The target is ParC, a partitioning-associated protein from Pseudomonadota. The site is a helix near its N-terminus, together with neighbouring loops and strands, and the binder is a nanobody.

Target sequence: MIAIEPKALQEAADAHLVRGAEIRAAEDGEGLVVIVDLGEDRRVVGLARNRGVRYFQSFDGAAALLLERGISKFAANTVGWTPRTQPKWMKHRGHNCEGLIAAASI

Starting nanobody: QVQLVESGGGLVQPGGSLRLSCAASGFTFSDHLMIWVRQAPGKGPEWIAYILDDIIKIRDDSTKGRFTISRDNAKNTLYLQMTSLKPEDTALYYCARPIRGKPGSFYRGPGTQVTVSS

Co-folded model of the target and the binder:
């Protein structure tokens, strides 16, 4: 998929040419990517000066890019994506809860 | 500072062809989305085609078959090739470039008149 640079995306958004967007896991596993729909053409959001695809480590970061450009409706595709905000207490709770229950001698 | 100047319009018979040019200066031409717009008498402006890097969009099927947009970044020039012209194509044609950070605002040229008449 061909990338669109940040300056070009900004101009397309300012001209009201962005028809839709999707946030999804990258096929290479490097994080989330943003895909924009420019009518008969779909582009992945890239880095400045043709330095490749921009990856996002969170849904919030990807969504912020779109919202800042006035793109308020977009799809999320979570196939192959694990949220980074998984609560740390759920990991600790597996160890801590087991230890706490044992200490209590119920 | 930003300057856009169109040329190549004129009077042509139905079925004829014209190539419009838009000479750009005062900015890095290759970095920008460029748009052809037309305005018929008594009507609002109507976008026709745009080019952004390798992305090309031409309005509706009837105009896609007759109009082609291109750019020559070495010459800082935008083109609109029009063929099989119809009387309803009569309008002022101008090129436009978005103003970054100002949604819905554009730099534009004075335009070139295209008149399709018998």
């Amino acid at each position: 998929m061909i990338a669109i640079e940040p300056k070009a995306l900004q101009e397309a958004a300012d001209a009201h040419l962005v028809r839709g967007a999707e946030i999804r896991a990258a096929e290479d596993g490097e994080g989330l990517v943003v895909i924009v729909d420019l009518g008969e053409d779909r582009r992945v959001v890239g880095l400045a000066r043709n330095r490749g695809v921009r990856y996002f480590q969170s849904f919030d970061g990807a969504a912020a890019l779109l919202l800042e450009r006035g793109i308020s409706k977009f799809a999320a595709n979570t196939v192959g994506w694990t949220p980074r905000t998984q609560p740390k207490w759920m990991k600790h709770r597996g160890h801590n809860c087991e230890g706490l229950i044992a200490a209590a001698s119920i | 500072q930003v300057q856009l100047v169109e040329s190549g319009g004129g009077l042509v018979q139905p079925g004829g062809s014209l190539r419009l040019s838009c000479a750009a200066s005062g900015f890095t031409f290759s970095d920008h989305l460029m748009i052809w717009v037309r305005q018929a008498p008594g009507k609002g402006p109507e976008w026709i085609a745009y080019i952004l890097d390798d992305i090309i969009k031409i309005r509706d099927d009837s105009t896609k078959g007759r109009f082609t947009i291109s750019r020559d970044n070495a010459k800082n020039t935008l083109y609109l090739q029009m063929t099989s012209l119809k009387p309803e194509d009569t309008a002022l044609y101008y090129c436009a470039r978005p103003i970054r950070g100002k949604p819905g605002s554009f730099y534009r040229g004075p335009g070139t008149q295209v008149t399709v008449s018998s």

Numbering runs sequentially along each chain and follows no antibody scheme. Every structure and every effect on binding described here comes from computation, not experiment.

At the start, the nanobody's H32 and L33 in CDR1 hydrogen-bond to target E11. CDR2 reaches target L17, D41 and R43, while CDR3 lies along the helix from target K7 to A15. All mutations are in the nanobody, and each step is compared with the baseline, the best design so far.

The first step, R100L, replaces a CDR3 arginine that forms a salt bridge with target E11 but lies against the like-charged K7. It appears inconsequential for predicted binding and is not kept. The leucine rests on target Q10, and relief from repulsion may offset the lost salt bridge.

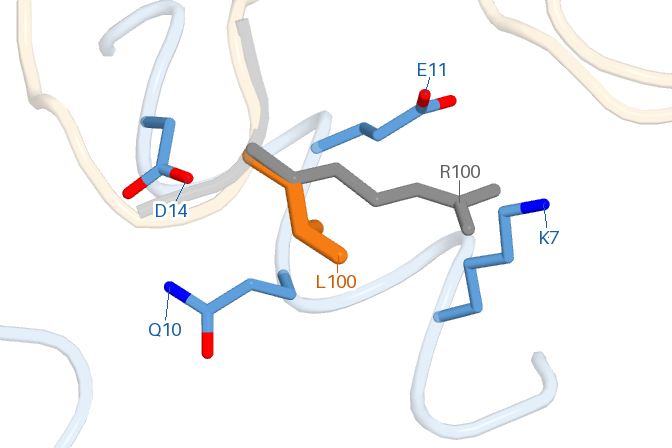
R100L is shown with the old side chain in gray, the new one in orange, and target K7, Q10, E11 and D14 in blue. In every panel, a dashed line is a polar contact in that particular model; some don't hold up in repeat predictions, and the text doesn't count them.

G101N adds a side chain to a CDR3 glycine whose backbone hydrogen-bonds to target D14. Owing to this mutation, the complex is predicted to weaken. The nanobody cannot be placed reliably, so there are no contacts to explain why.

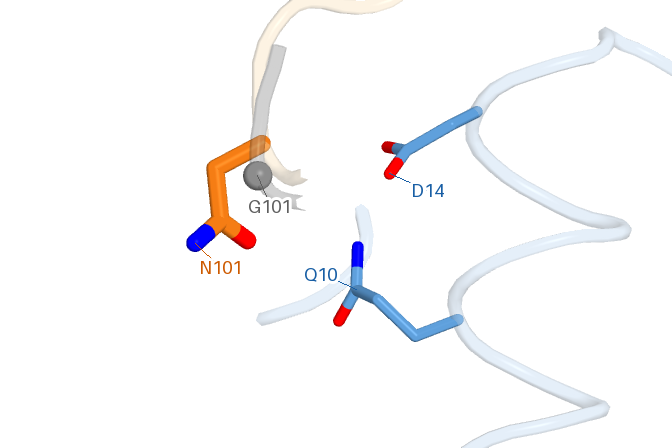
G101N is shown with target Q10 and D14.

I55L+G101R+F106I changes that glycine along with I55, which lies against target D41 and R43, and F106, which covers target A15. The combination compromises predicted affinity. The binding geometry is again uncertain, and no single mutation can be blamed.

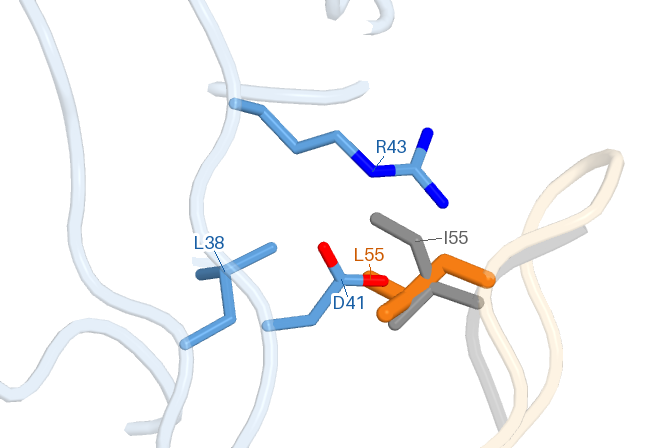
I55L is shown with target L38, D41 and R43.

I55N puts a polar amide in place of the CDR2 isoleucine touching target D41 and R43. Versus the baseline, this variant is predicted to be the stronger binder, and it is carried forward. The backbone of N55 hydrogen-bonds to target R43. Nanobody W47 gains contact with target A15 and L17, and L33 shifts from target E11 to A12, while L52 leaves target A8 and D54 loses its salt bridge to R43. The benefit may come from this broader resettling as much as from the amide.

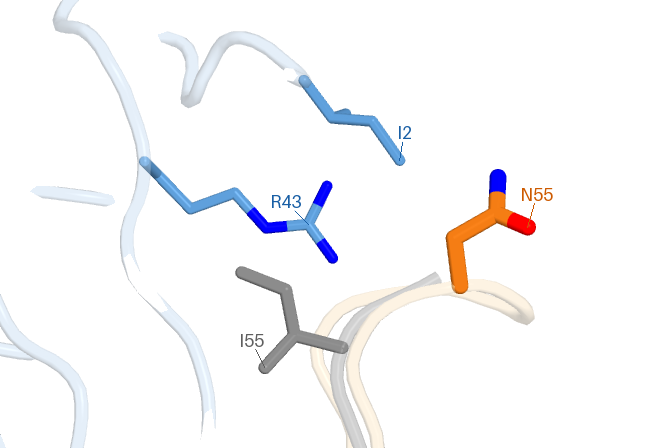
I55N is shown with target I2 and R43, with the old binder laid onto the new pose.

K102Q removes the charge from a CDR3 lysine that only grazes target D14. It appears to leave predicted binding unchanged, and the baseline stands. The glutamine is equally peripheral, which suggests that this charge contributes little.

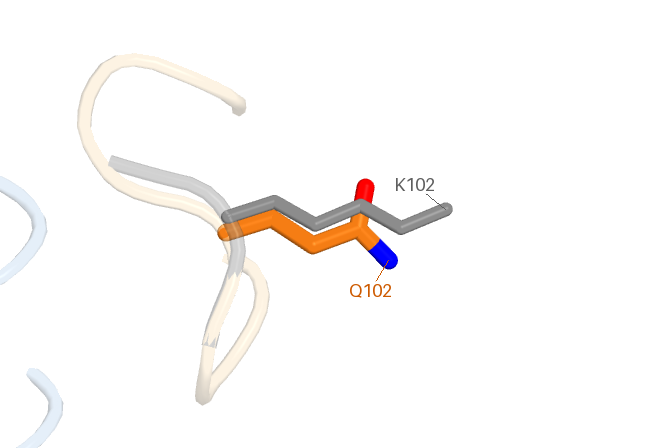
K102Q is shown with no target residue close enough to draw.

I35L+K102R alters two residues at the margin, I35 near target A15 and K102 near target D14. With this pair the modelled complex strengthens, and both mutations join the baseline. L35 now sits against target L17, while R102 still only skims D14. The new hydrophobic contact is a plausible cause, although nanobody W47 and L52 each lose some packing and neither mutation is tested alone.

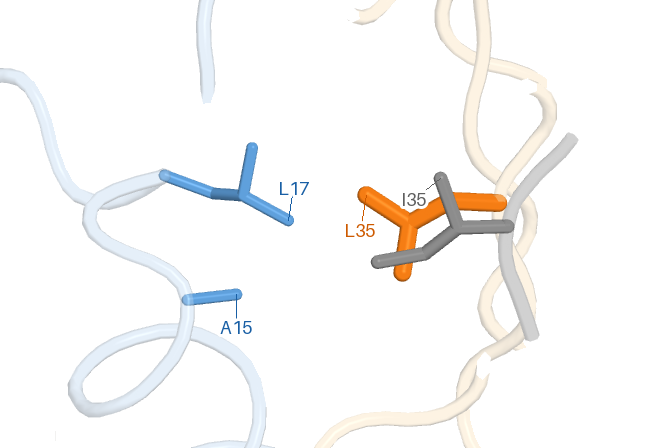
I35L is shown with target A15 and L17.

D53E+R100F lengthens a CDR2 aspartate that hardly reaches target R43 and replaces the arginine lying along target K7, Q10 and E11. The pair severely compromises predicted affinity. F100 keeps contact with K7 and Q10 but cannot form the salt bridge to E11, and E53 comes close to the like-charged target E5. Both changes may cost more than a new salt bridge from nanobody R59 to target E40 returns.

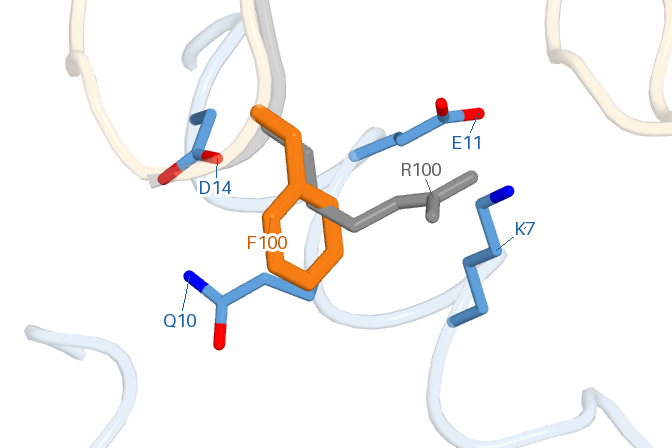
R100F is shown with target K7, Q10, E11 and D14.

R100F alone removes the same arginine and its pairing with target E11. Versus the baseline, the variant is expected to be the weaker binder. The ring lies only on target Q10, and the CDR3 prolines P98 and P103 lose their contacts with target A15 and D14. The loss is smaller than with D53E+R100F, suggesting that E53 adds a penalty in that setting.

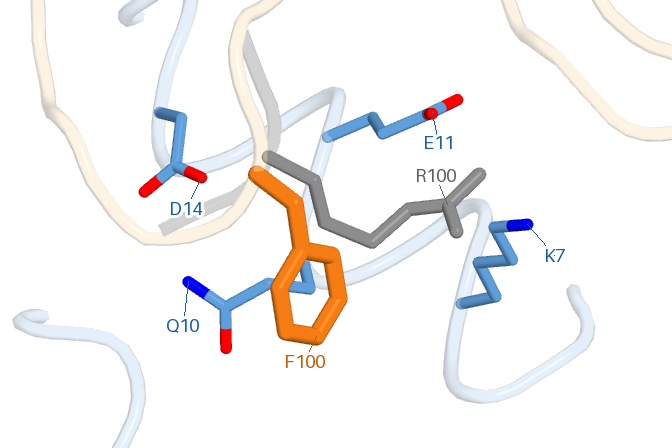
R100F is shown beside target K7, Q10, E11 and D14.

R100Q+G101K changes both the arginine paired with target E11 and the glycine bonded to target D14. It appears detrimental to predicted binding. Both interactions disappear, and the new residues merely brush D14. A positive charge one position along does not seem to substitute for the arginine.

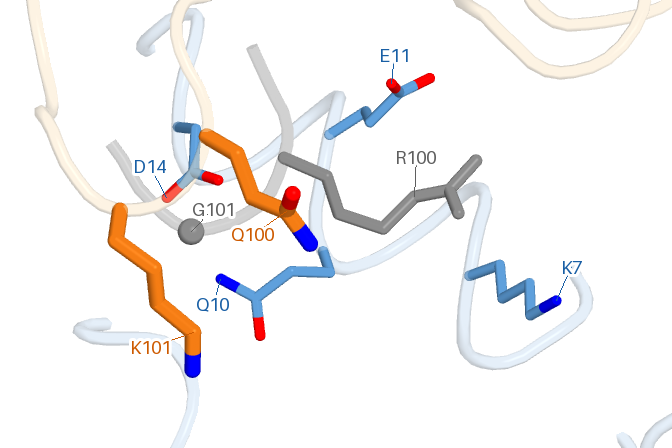
R100Q+G101K is shown with target K7, Q10, E11 and D14.

R100H puts a shorter, mostly neutral ring where arginine spans target K7, Q10 and E11. Owing to this mutation, the computed complex weakens. The histidine makes only glancing contact with target Q10 and D14, and probably lacks the reach and charge to engage E11. Since leucine is tolerated in the starting design, the cost of losing arginine seems to depend on the replacement or the background.

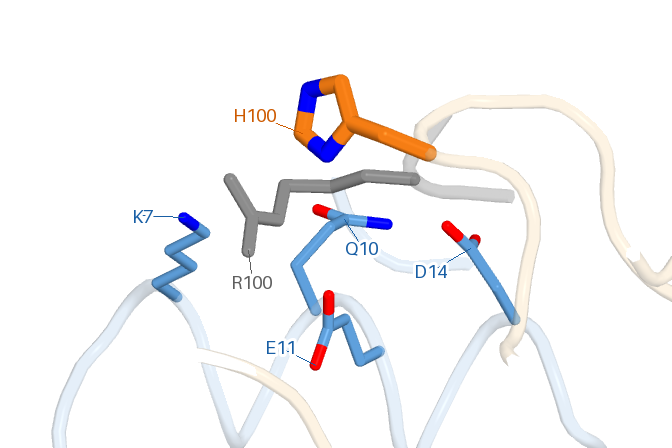
R100H is shown with target K7, Q10, E11 and D14.

I99V trims a CDR3 isoleucine that scarcely meets target D14. The mutation spares predicted affinity and is not adopted at this step. Valine is just as marginal, and added contacts from nanobody L33 and L52 to target E11 and I4 bring no clear gain.

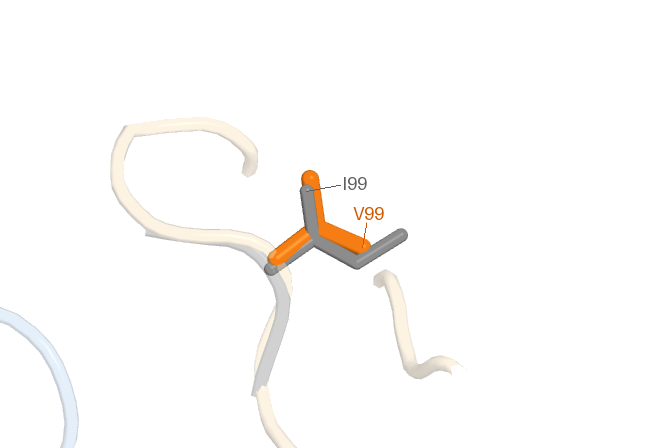
I99V is shown with no target residue near enough to draw.

G101H places a ring on the glycine that bonds to target D14. The variant is predicted to bind about as well as the baseline, which stays. H101 keeps the backbone hydrogen bond and leans on target Q10, perhaps balancing the contacts that nanobody L35 and P103 lose with target L17 and D14. Glycine is therefore not the only residue that fits here.

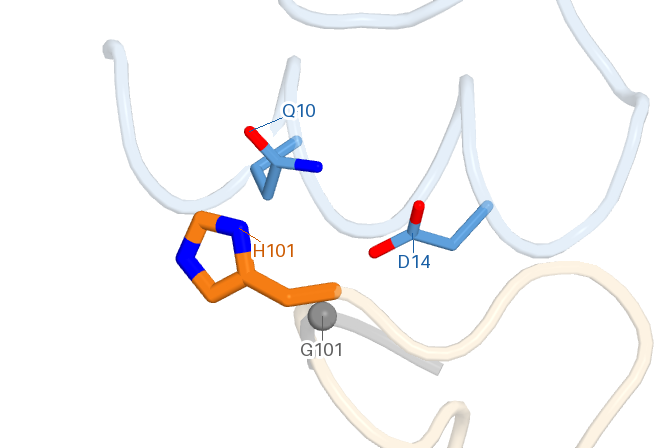
G101H is shown with target Q10 and D14.

I99N makes the residue at the fringe of target D14 polar. It appears inconsequential for modelled binding and is set aside. Asparagine engages the target no more than isoleucine or valine does, which may explain the tolerance.

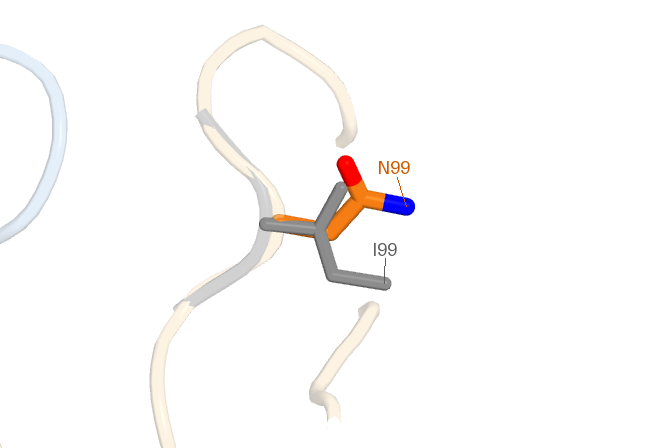
I99N is shown with no target residue within drawing range.

D53E+N55I+I99V changes D53 and I99, which are only just in reach of target R43 and D14, and reverts N55, which by now has no stable target contact. Owing to these mutations, the complex is predicted to strengthen, and all three are carried forward. E53 hydrogen-bonds to the backbone of target E5, despite their like charges, and touches A8. I55 again lies against target D41 and R43, while V99 stays peripheral.

The salt bridge from nanobody D54 to target R43 returns, as does the contact of L52 with target A8. In exchange, L35 leaves target L17 and Y50 loses its hydrogen bond to target L38. Positions 53 and 55 may work together to seat CDR2, since E53 and I55 each fare worse in other company, but no variant isolates that effect.

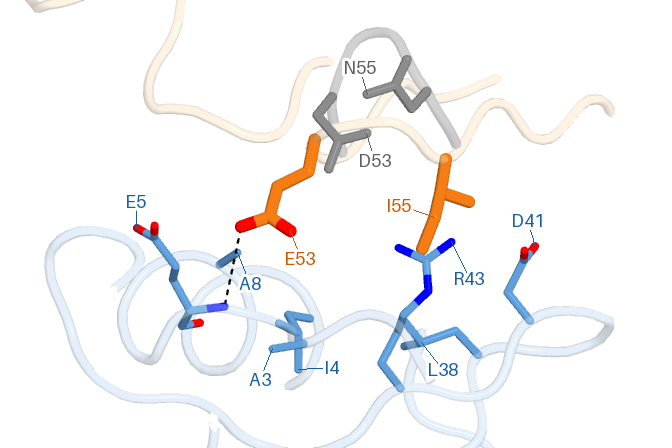
D53E+N55I is shown with target residues including E5, A8, D41 and R43.

F29V shrinks a CDR1 phenylalanine that has no consistent contact with the target. The mutation boosts predicted affinity and enters the baseline. Valine makes no lasting contact either, so the contacts do not explain the gain. An indirect effect on loop shape is possible.

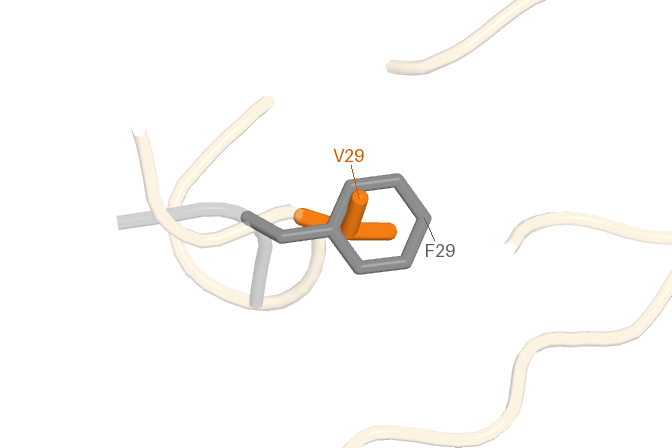
F29V is shown with no target residue close enough to include.

E53F replaces the glutamate that bonds to the backbone of target E5 and rests on E5 and A8. Versus the baseline, the variant is predicted to be a far weaker binder. The ring settles on target K7 and A8, the hydrogen bond is gone, and nanobody K57 loses a salt bridge to target E40. These polar links seem to be worth much more than added hydrophobic contact or relief from repulsion.

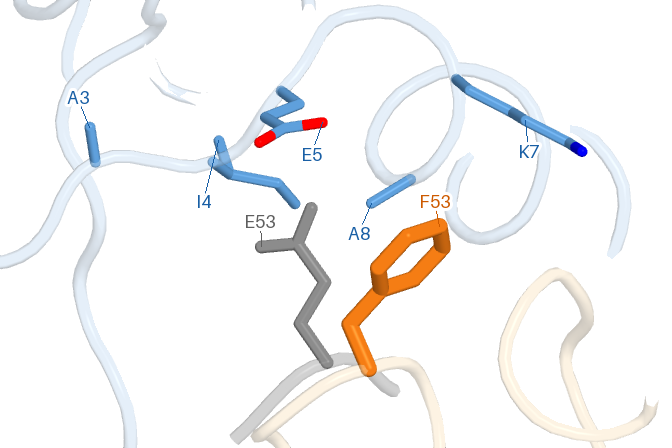
E53F is shown with target A3, I4, E5, K7 and A8.

G101H is tried on the current baseline, where the glycine still bonds to target D14. It appears neutral for predicted binding and is not kept. Histidine preserves that bond and touches target Q10 as nanobody R100 lets go of it, so one contact may simply replace another.

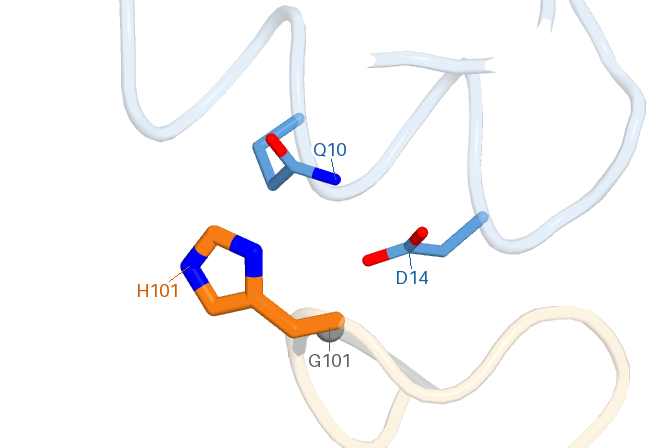
G101H is shown beside target Q10 and D14.

The best design overall is F29V+I35L+D53E+I99V+K102R, with position 55 back at its original isoleucine. It is predicted to bind far better than the starting nanobody, and its interface is modelled with moderate confidence.

Final nanobody: QVQLVESGGGLVQPGGSLRLSCAASGFTVSDHLMLWVRQAPGKGPEWIAYILEDIIKIRDDSTKGRFTISRDNAKNTLYLQMTSLKPEDTALYYCARPVRGRPGSFYRGPGTQVTVSS

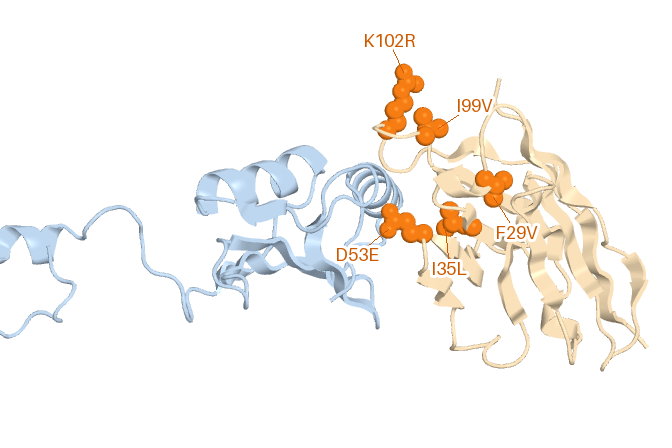
The final complex is shown with the target in pale blue, the binder in pale orange, and side chains that differ from the start as orange spheres.

The predictions favor a binder that holds the acidic residues of the ParC helix through polar contacts. Target E11 takes hydrogen bonds from nanobody H32 and the L33 backbone, plus a salt bridge from R100. Target D14 bonds to the CDR3 backbone at 101 and 104, with glycine or histidine serving at 101. Around these, nonpolar surfaces meet: nanobody L33 and Y50 on target L17, L52 on A8, and F106 on A15. In CDR2, the favored combination is a glutamate at 53 that reaches the backbone of target E5 and an isoleucine at 55 against target R43, with D54 and K57 pairing with target R43 and E40.

Valine is favored over phenylalanine at nanobody position 29 for reasons the contacts do not reveal, L35 and R102 help as a pair, and positions 99 and 102 tolerate the substitutions tried. The predictions argue against phenylalanine at 53, phenylalanine or histidine at 100, and asparagine at 101, as well as the combinations that put lysine or arginine at 101. They also favor judging positions 53 and 55 together, because the preferred residue at each appears to depend on its surroundings.